Q: What is the target, and how does the starting design sit on it?

The target, a Fido domain-containing protein from Candidatus Woesearchaeota: MIFEKKKSIKRLCSIVVQIKKLKLEELCRWYEKHKRKYPPLLLAAVMHNQFEKIHLFQDGNDRVGRLLLNYVLLQHKYPPINIRLKDRGRYYKCLQEYNQKNDIKPTLKFLISQYKKQF

The starting binder, a nanobody: QVQLVESVGGLVQPGDSLRLSCAASGPTSSVAGYAWFRQVPGKEREFVSHINSNGRTKYADSVEGRFTISRDSAKRTVYLQMNTLAPEDTAAYYCAAMSLQIPFYKDPDNYDSWGQGTLVTVSS

In silico complex, binder last:
């Protein structure tokens, strides 16, 4: 199971690529190149926020981005994060700040806060 | 893939100013950000400046206040205005572009297109 997570990331990227092929392929290549270079929570936050920034899905978009977030976390042996309904406003604000300012810190702080609530 | 061509650099005296330009061609609408890096032979490429598609700028501490990055979207050109040049600014200057707005803009590995470089020499 654990040894197959590397192949699972490639499959997830392949599924999403048919939606926004060129940019998503670039994101997957970036991940493969840097996946051991950055702390896993930071890497997961960047992958998630970049995916949300790239995609143009009209429905289900944030579900796919949250799947990607959790897939990266699980690949690095981190527990998955469930964003509760009451926290969705803060989640969306973090995405807006990333899209406007290219600042990952609000998202990273949000994810850390989610772990503190669950543990 | 975006192609990048830097202007001719130069030989200048300490205290002088110099403006570099970087002409971009190809699918420039897909570029998320541009940067300048510099390299002294035998050393690693050093981050100088970054500008994203929204016009937000970043600078290395060693050049902040002296250098200004800007872009002209109509001309598809990125500029580096270098003021108060010192001998330690002597280097080959490279223009670079990234297609994903990766927040780690100081890391040259996050740039997928590069110019061939242009030499700036500040005499001592």
């Amino acid at each position: 199971m654990i040894f197959e997570k590397k192949k699972s990331i490639k499959r997830l990227c392949s599924i999403v690529v048919q939606i926004k092929k060129l940019k998503l392929e670039e994101l997957c290549r970036w991940y493969e190149k840097h996946k051991r270079k950055y702390p896993p929570l930071l890497l997961a936050a960047v992958m998630h926020n970049q995916f949300e920034k790239i995609h143009l899905f009209q429905d289900g978009n944030d579900r796919v981005g949250r799947l990607l977030l959790n897939y990266v976390l699980l690949q690095h042996k981190y527990p998955p994060i469930n964003i509760r309904l009451k926290d969705r406003g803060r989640y969306y604000k973090c995405l807006q700040e990333y899209n406007q300012k290219n600042d990952i810190k609000p998202t990273l702080k949000f994810l850390i806060s989610q772990y503190k609530k669950q543990f | 893939q975006v192609q990048l061509v830097e202007s001719v650099g130069g030989l200048v005296q300490p205290g002088d100013s110099l403006r570099l330009s970087c002409a971009a061609s190809g699918p420039t609408s897909s570029v998320a950000g541009y940067a300048w890096f510099r390299q002294v032979p035998g050393k690693e490429r050093e981050f100088v400046s970054h500008i994203n598609s929204n016009g937000r700028t970043k600078y290395a501490d060693s050049v902040e206040g002296r250098f200004t990055i800007s872009r002209d979207s109509a001309k598809r050109t990125v500029y580096l205005q270098m003021n108060t040049l010192a001998p330690e600014d002597t280097a080959a200057y490279y223009c670079a572009a990234m297609s994903l707005q990766i927040p780690f803009y100081k890391d040259p590995d996050n740039y997928d297109s590069w110019g061939q470089g242009t030499l700036v020499t500040v005499s001592s």

A: Structures and outcomes here are computed, not measured, with each effect drawn from comparing the interface scores of predicted complexes. Numbering is sequential along each chain, not by antibody convention.

The binder lays CDR3 across a mostly helical surface. Its L100, I102, P103 and F104 cover a patch that includes the target's L27, W30, L42, V46 and Y98, while its D107 and D109 form salt bridges with the target's K37. In CDR2, R56 rests on the target's K101. This is the first baseline, meaning the best design so far.

Q: What do S30Y, N54T and P103M do to the binder?

A: Together they are predicted to diminish binding. In the baseline, S30 in CDR1 and N54 in CDR2 only graze the target, whereas P103 sits against the target's V46, Y98 and I104. Losing that rigid ring may matter, but the new design has no reliable pose to confirm it.

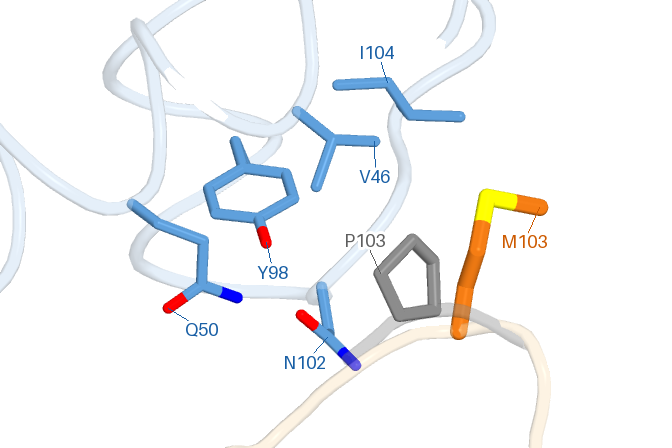
P103M, with the old side chain gray, the new one orange, and target residues including V46, Y98 and I104 blue. These views use one predicted model apiece and draw its polar contacts as dashes; the description keeps to bonds found in a majority of the models.

Q: What about R56H, P103E and D109N?

A: That design scores far below the baseline. Its placement is uncertain, so explanations are inferences: glutamate brings charge to proline's largely nonpolar site, and asparagine lacks the charge that pairs with the target's K37.

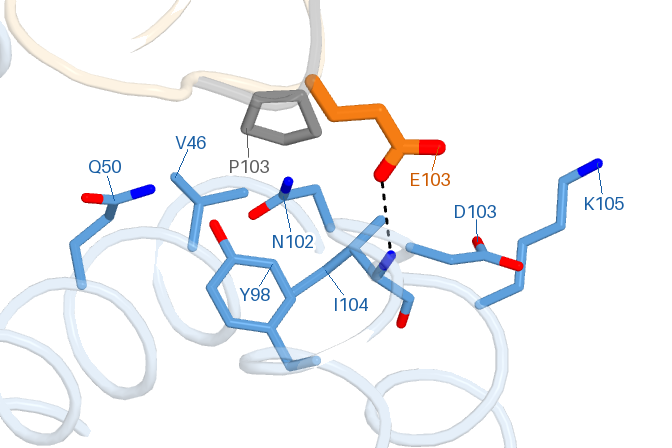
P103E near the target's V46, Y98 and I104.

Q: And D109Q alone?

A: It is predicted to destabilize the complex greatly. The binder's D109 has a salt bridge to the target's K37 and a backbone hydrogen bond to K33. Glutamine is longer and neutral, so losing the charge pair is a plausible cause, though no dependable pose emerges.

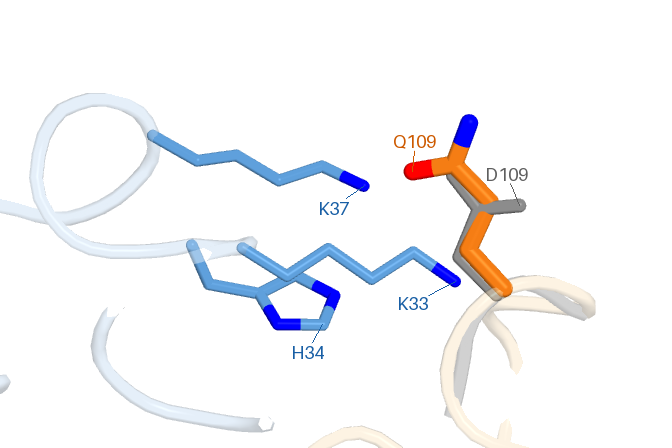
D109Q laid onto the baseline's pose, beside the target's K33, H34 and K37.

Q: Suppose D109Q comes with R56F and L100W?

A: The combination is inferior by the score. Tryptophan adds bulk where leucine meets the target's E26 and L27, and phenylalanine replaces the arginine on the target's K101. With the pose unresolved and D109Q costly by itself, neither aromatic can be judged.

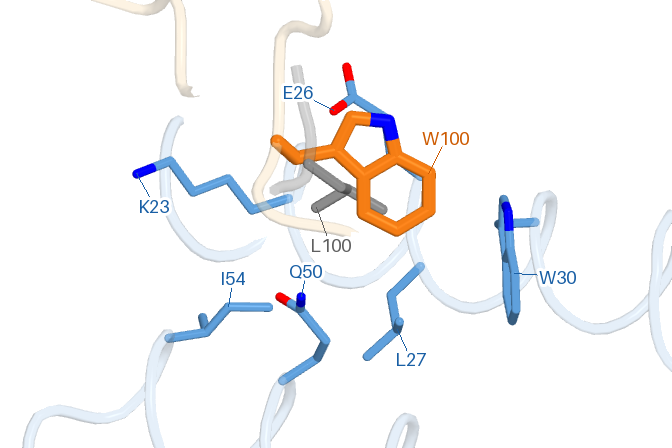
L100W near the target's E26, L27 and W30.

Q: How do S30Q, Q101Y and P103Q fare?

A: They score below the baseline. The binder's Q101 originally hydrogen bonds through its backbone to the target's Q50 and Y98. Changing it along with the nearby proline could reshape the loop, but the model cannot place this design with confidence.

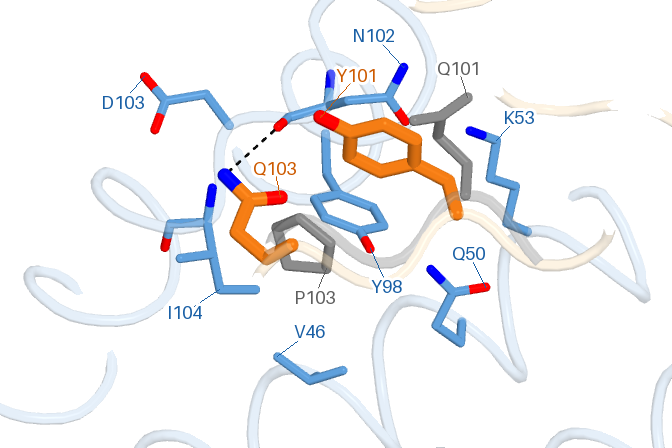
Q101Y and P103Q among the target's V46, Q50, Y98 and N102.

Q: What does Q101F do by itself?

A: It scores about level with the baseline and is not kept. Phenylalanine preserves the backbone bond to the target's Q50 and the packing on N102, while the bond to Y98 drops out. The glutamine side chain seems dispensable here.

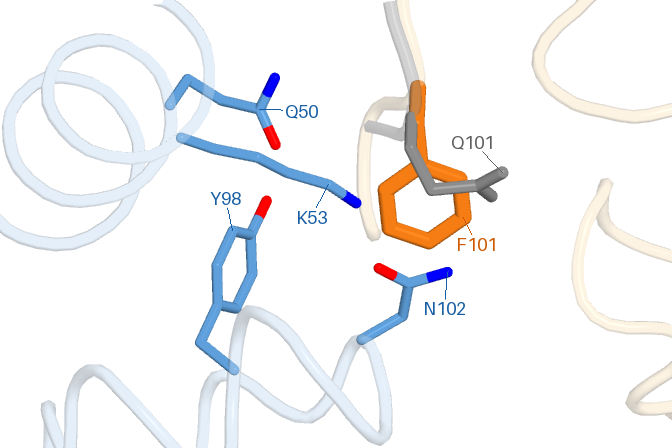
Q101F beside the target's Q50, K53, Y98 and N102.

Q: What happens with Q101Y, P103Y and F104K?

A: The set is predicted to destabilize the complex. The binder's F104 normally nestles among the target's W30, Y38, L42 and V46, surroundings that should suit a charged lysine poorly. There is no trustworthy pose, however, and the other substitutions may share the blame.

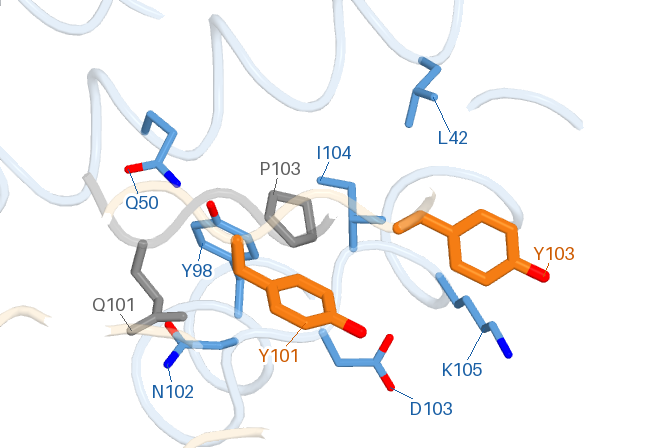
Q101Y and P103Y near the target's L42, Q50, Y98 and I104.

Q: What is the effect of R56Y?

A: It is predicted to boost binding and becomes the baseline. Like arginine, tyrosine lies against the target's K101, but it offers the lysine a flat ring without a competing positive charge. That may let CDR2 settle, since the binder's N52 and N54 gain hydrogen bonds to the target backbone at Q100 and N99, respectively. The binder's Q101 also reaches the target's K53.

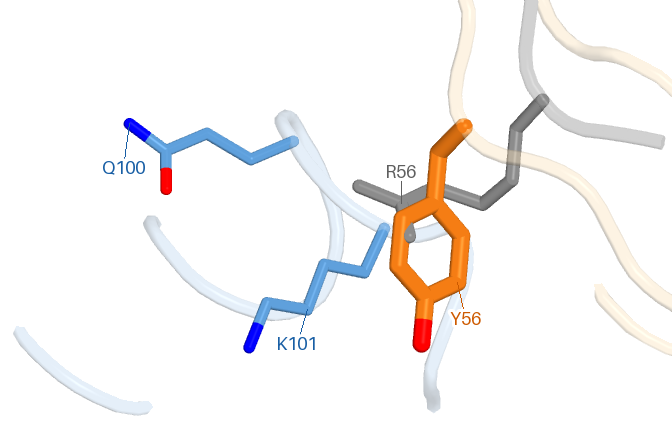
R56Y beside the target's Q100 and K101.

Q: On that baseline, what about S53R, S99Y and Q101F?

A: This design is inferior by the score. The binder's S99 hydrogen bonds to the target's K23 and E26, whereas Y99 only brushes E26. F101 retains the packing on the target's K53 and N102, and position 53 in CDR2 makes no lasting contact before or after. The lost bonds may contribute, but no substitution is isolated.

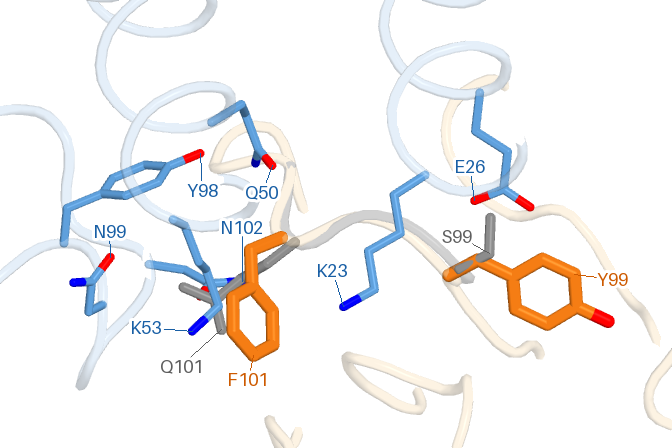
Q101F and S99Y with the target's K23, E26, K53 and N102.

Q: And Q101F with I102F and P103V?

A: They are predicted to diminish binding. The loop rearranges: F101 moves from the target's K53 and N102 over to W30, V46 and Q50, while F102 leaves W30 for V46, Q50, Y98 and N102. V103 keeps proline's partners. Backbone bonds to the target's Y98 and N102 disappear, perhaps outweighing the fresh packing and a new bond from the binder's L100 to the target's Q50.

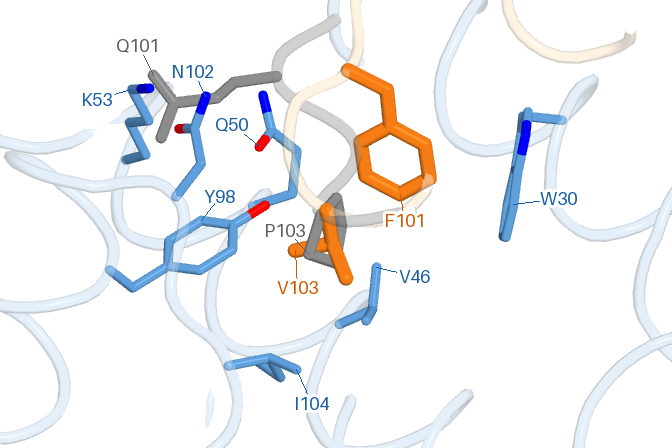
Q101F and P103V among the target's W30, V46, Q50 and Y98.

Q: How does L100D compare?

A: It scores far below the baseline. Leucine lies on the target's E26 and L27. Aspartate gives that up for a salt bridge with the target's K23, but sits close to the negative E26, and the binder's S99 loses its bonds to both K23 and E26. Repulsion and lost packing probably cost more than the bridge returns.

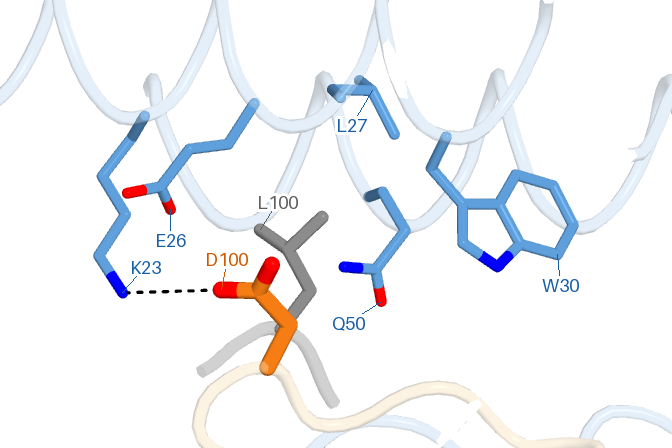
L100D near the target's K23, E26 and L27.

Q: What comes of S99Y, Q101F and I102L?

A: The trio is predicted to stabilize the complex, and all of it carries forward. Y99 keeps the backbone bond to the target's K23 and leans on E26. F101 extends its packing to the target's Y98 and N99, and L102 keeps isoleucine's contacts with W30 and N102. The binder's H50 and N52 gain bonds to the target's N102, and its K58 to the backbone of the target's K101.

S99Y and Q101F scored lower alongside S53R, so context matters. Leucine, branching farther from the backbone than isoleucine, may ease the loop's fit, or S53R may have been the obstacle.

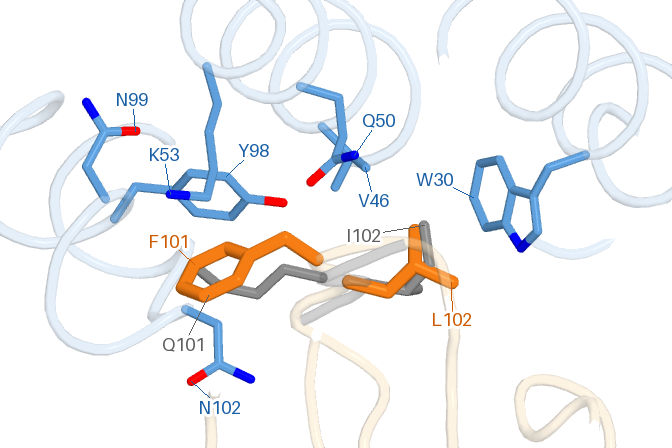
Q101F and I102L with the target's W30, K53, Y98 and N102.

Q: What about S30T, F101M and D109Y?

A: That design is far inferior by the score. T30 retains serine's backbone bond to the target's K23, but M101 no longer packs on the target's Y98, and Y109 trades the K37 salt bridge for a glancing contact with K33. The bonds just gained by the binder's H50, N52 and K58 also go. The result fits a need for D109's charge without isolating it.

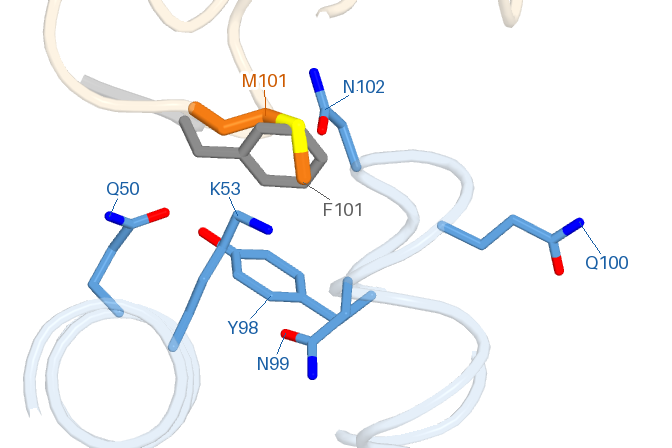
F101M beside the target's K53, Y98, N99 and N102.

Q: How do S30D, K58N and M98E turn out?

A: They score above the baseline and replace it. Their own contacts hardly explain why: D30 and N58 give up hydrogen bonds and only skim the target's K23 and K101, while E98, replacing a methionine with no stable contact, just reaches the target's N102.

Elsewhere, the binder's H50 loses its bond to the target's N102, but L100 and F101 gain backbone bonds to the target's Q50 and N102, respectively, and the binder's Y105 settles against N102. A better seated CDR3, or a more negative binder facing a lysine-rich surface, could be responsible.

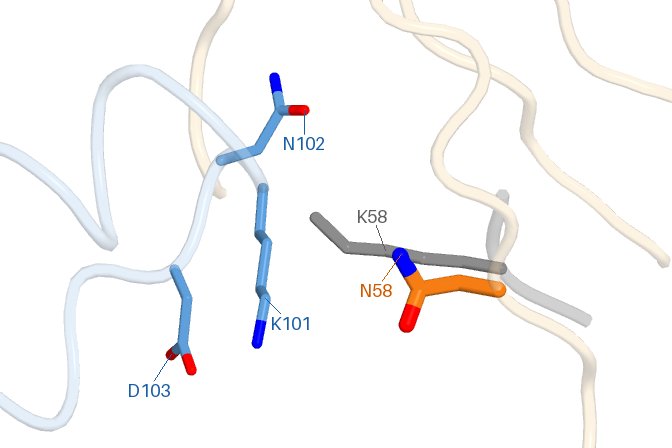
K58N near the target's K101, N102 and D103.

Q: What does Y56D do?

A: It is predicted to diminish binding sharply. Tyrosine covers the target's K101, whereas the short aspartate forms no salt bridge there and merely grazes Q100. The binder's N52 and N54 lose bonds to the target's N99, Q100 and N102. This position appears to need a broad packing surface more than an opposite charge.

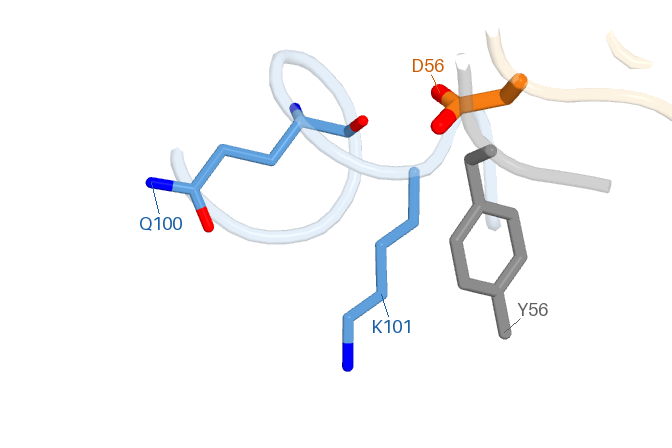
Y56D beside the target's Q100 and K101.

Q: And N52E, L100M and F101S?

A: They are predicted to destabilize the complex substantially. E52 still bonds to the target's N102 but loses the Q100 backbone. M100 keeps leucine's packing without its backbone bond to the target's Q50. S101 hydrogen bonds to the target's Q50 and N102 but is too small to cover K53 and N99. The binder's N54, Y105 and N110 also lose contacts, so the damage looks distributed.

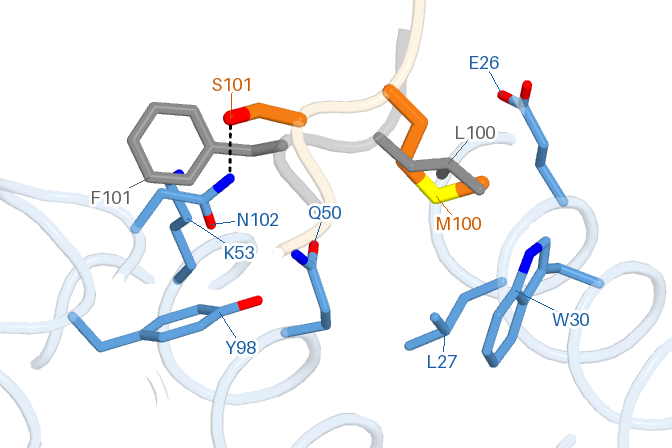
F101S and L100M among the target's E26, L27, W30, Q50 and N102.

Q: Which design is best overall?

A: The one carrying S30D, R56Y, K58N, M98E, S99Y, Q101F and I102L. It scores far above the start, with moderate confidence in its predicted interface.

Its sequence: QVQLVESVGGLVQPGDSLRLSCAASGPTSDVAGYAWFRQVPGKEREFVSHINSNGYTNYADSVEGRFTISRDSAKRTVYLQMNTLAPEDTAAYYCAAEYLFLPFYKDPDNYDSWGQGTLVTVSS

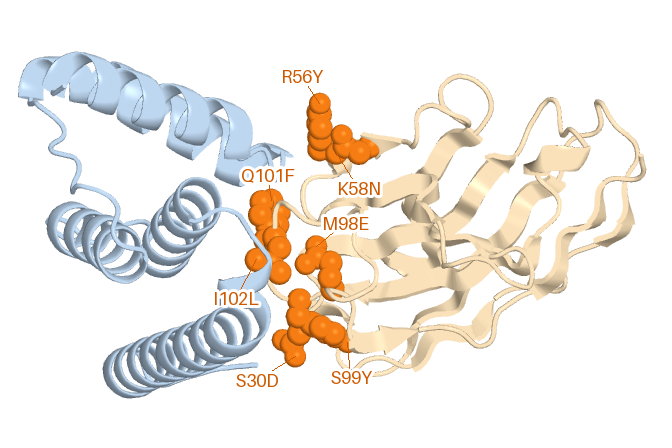
The final complex, with the target pale blue, the binder pale orange and side chains that differ from the start as orange spheres.

Q: What does this target want from a binder?

A: The predictions favor a nonpolar CDR3 core: L100 and L102 on the target's W30, F101 along K53, N99 and N102, P103 against V46, Y98 and I104, and F104 among W30, Y38, L42 and V46. Support for F101, L102, P103 and F104 comes from contacts and combined substitutions, so it is less direct.

Around that core, they favor acidic D107 and D109 facing the target's K37, and N110 hydrogen bonding to its W30, H34 and Y38. In CDR2, they favor tyrosine at 56 on the target's K101, with N52 and N54 bonding to the target backbone nearby.

The clearest things to avoid are aspartate at binder positions 56 or 100 and glutamine in place of D109. Every design that replaces P103 also scores lower, though always with other substitutions present.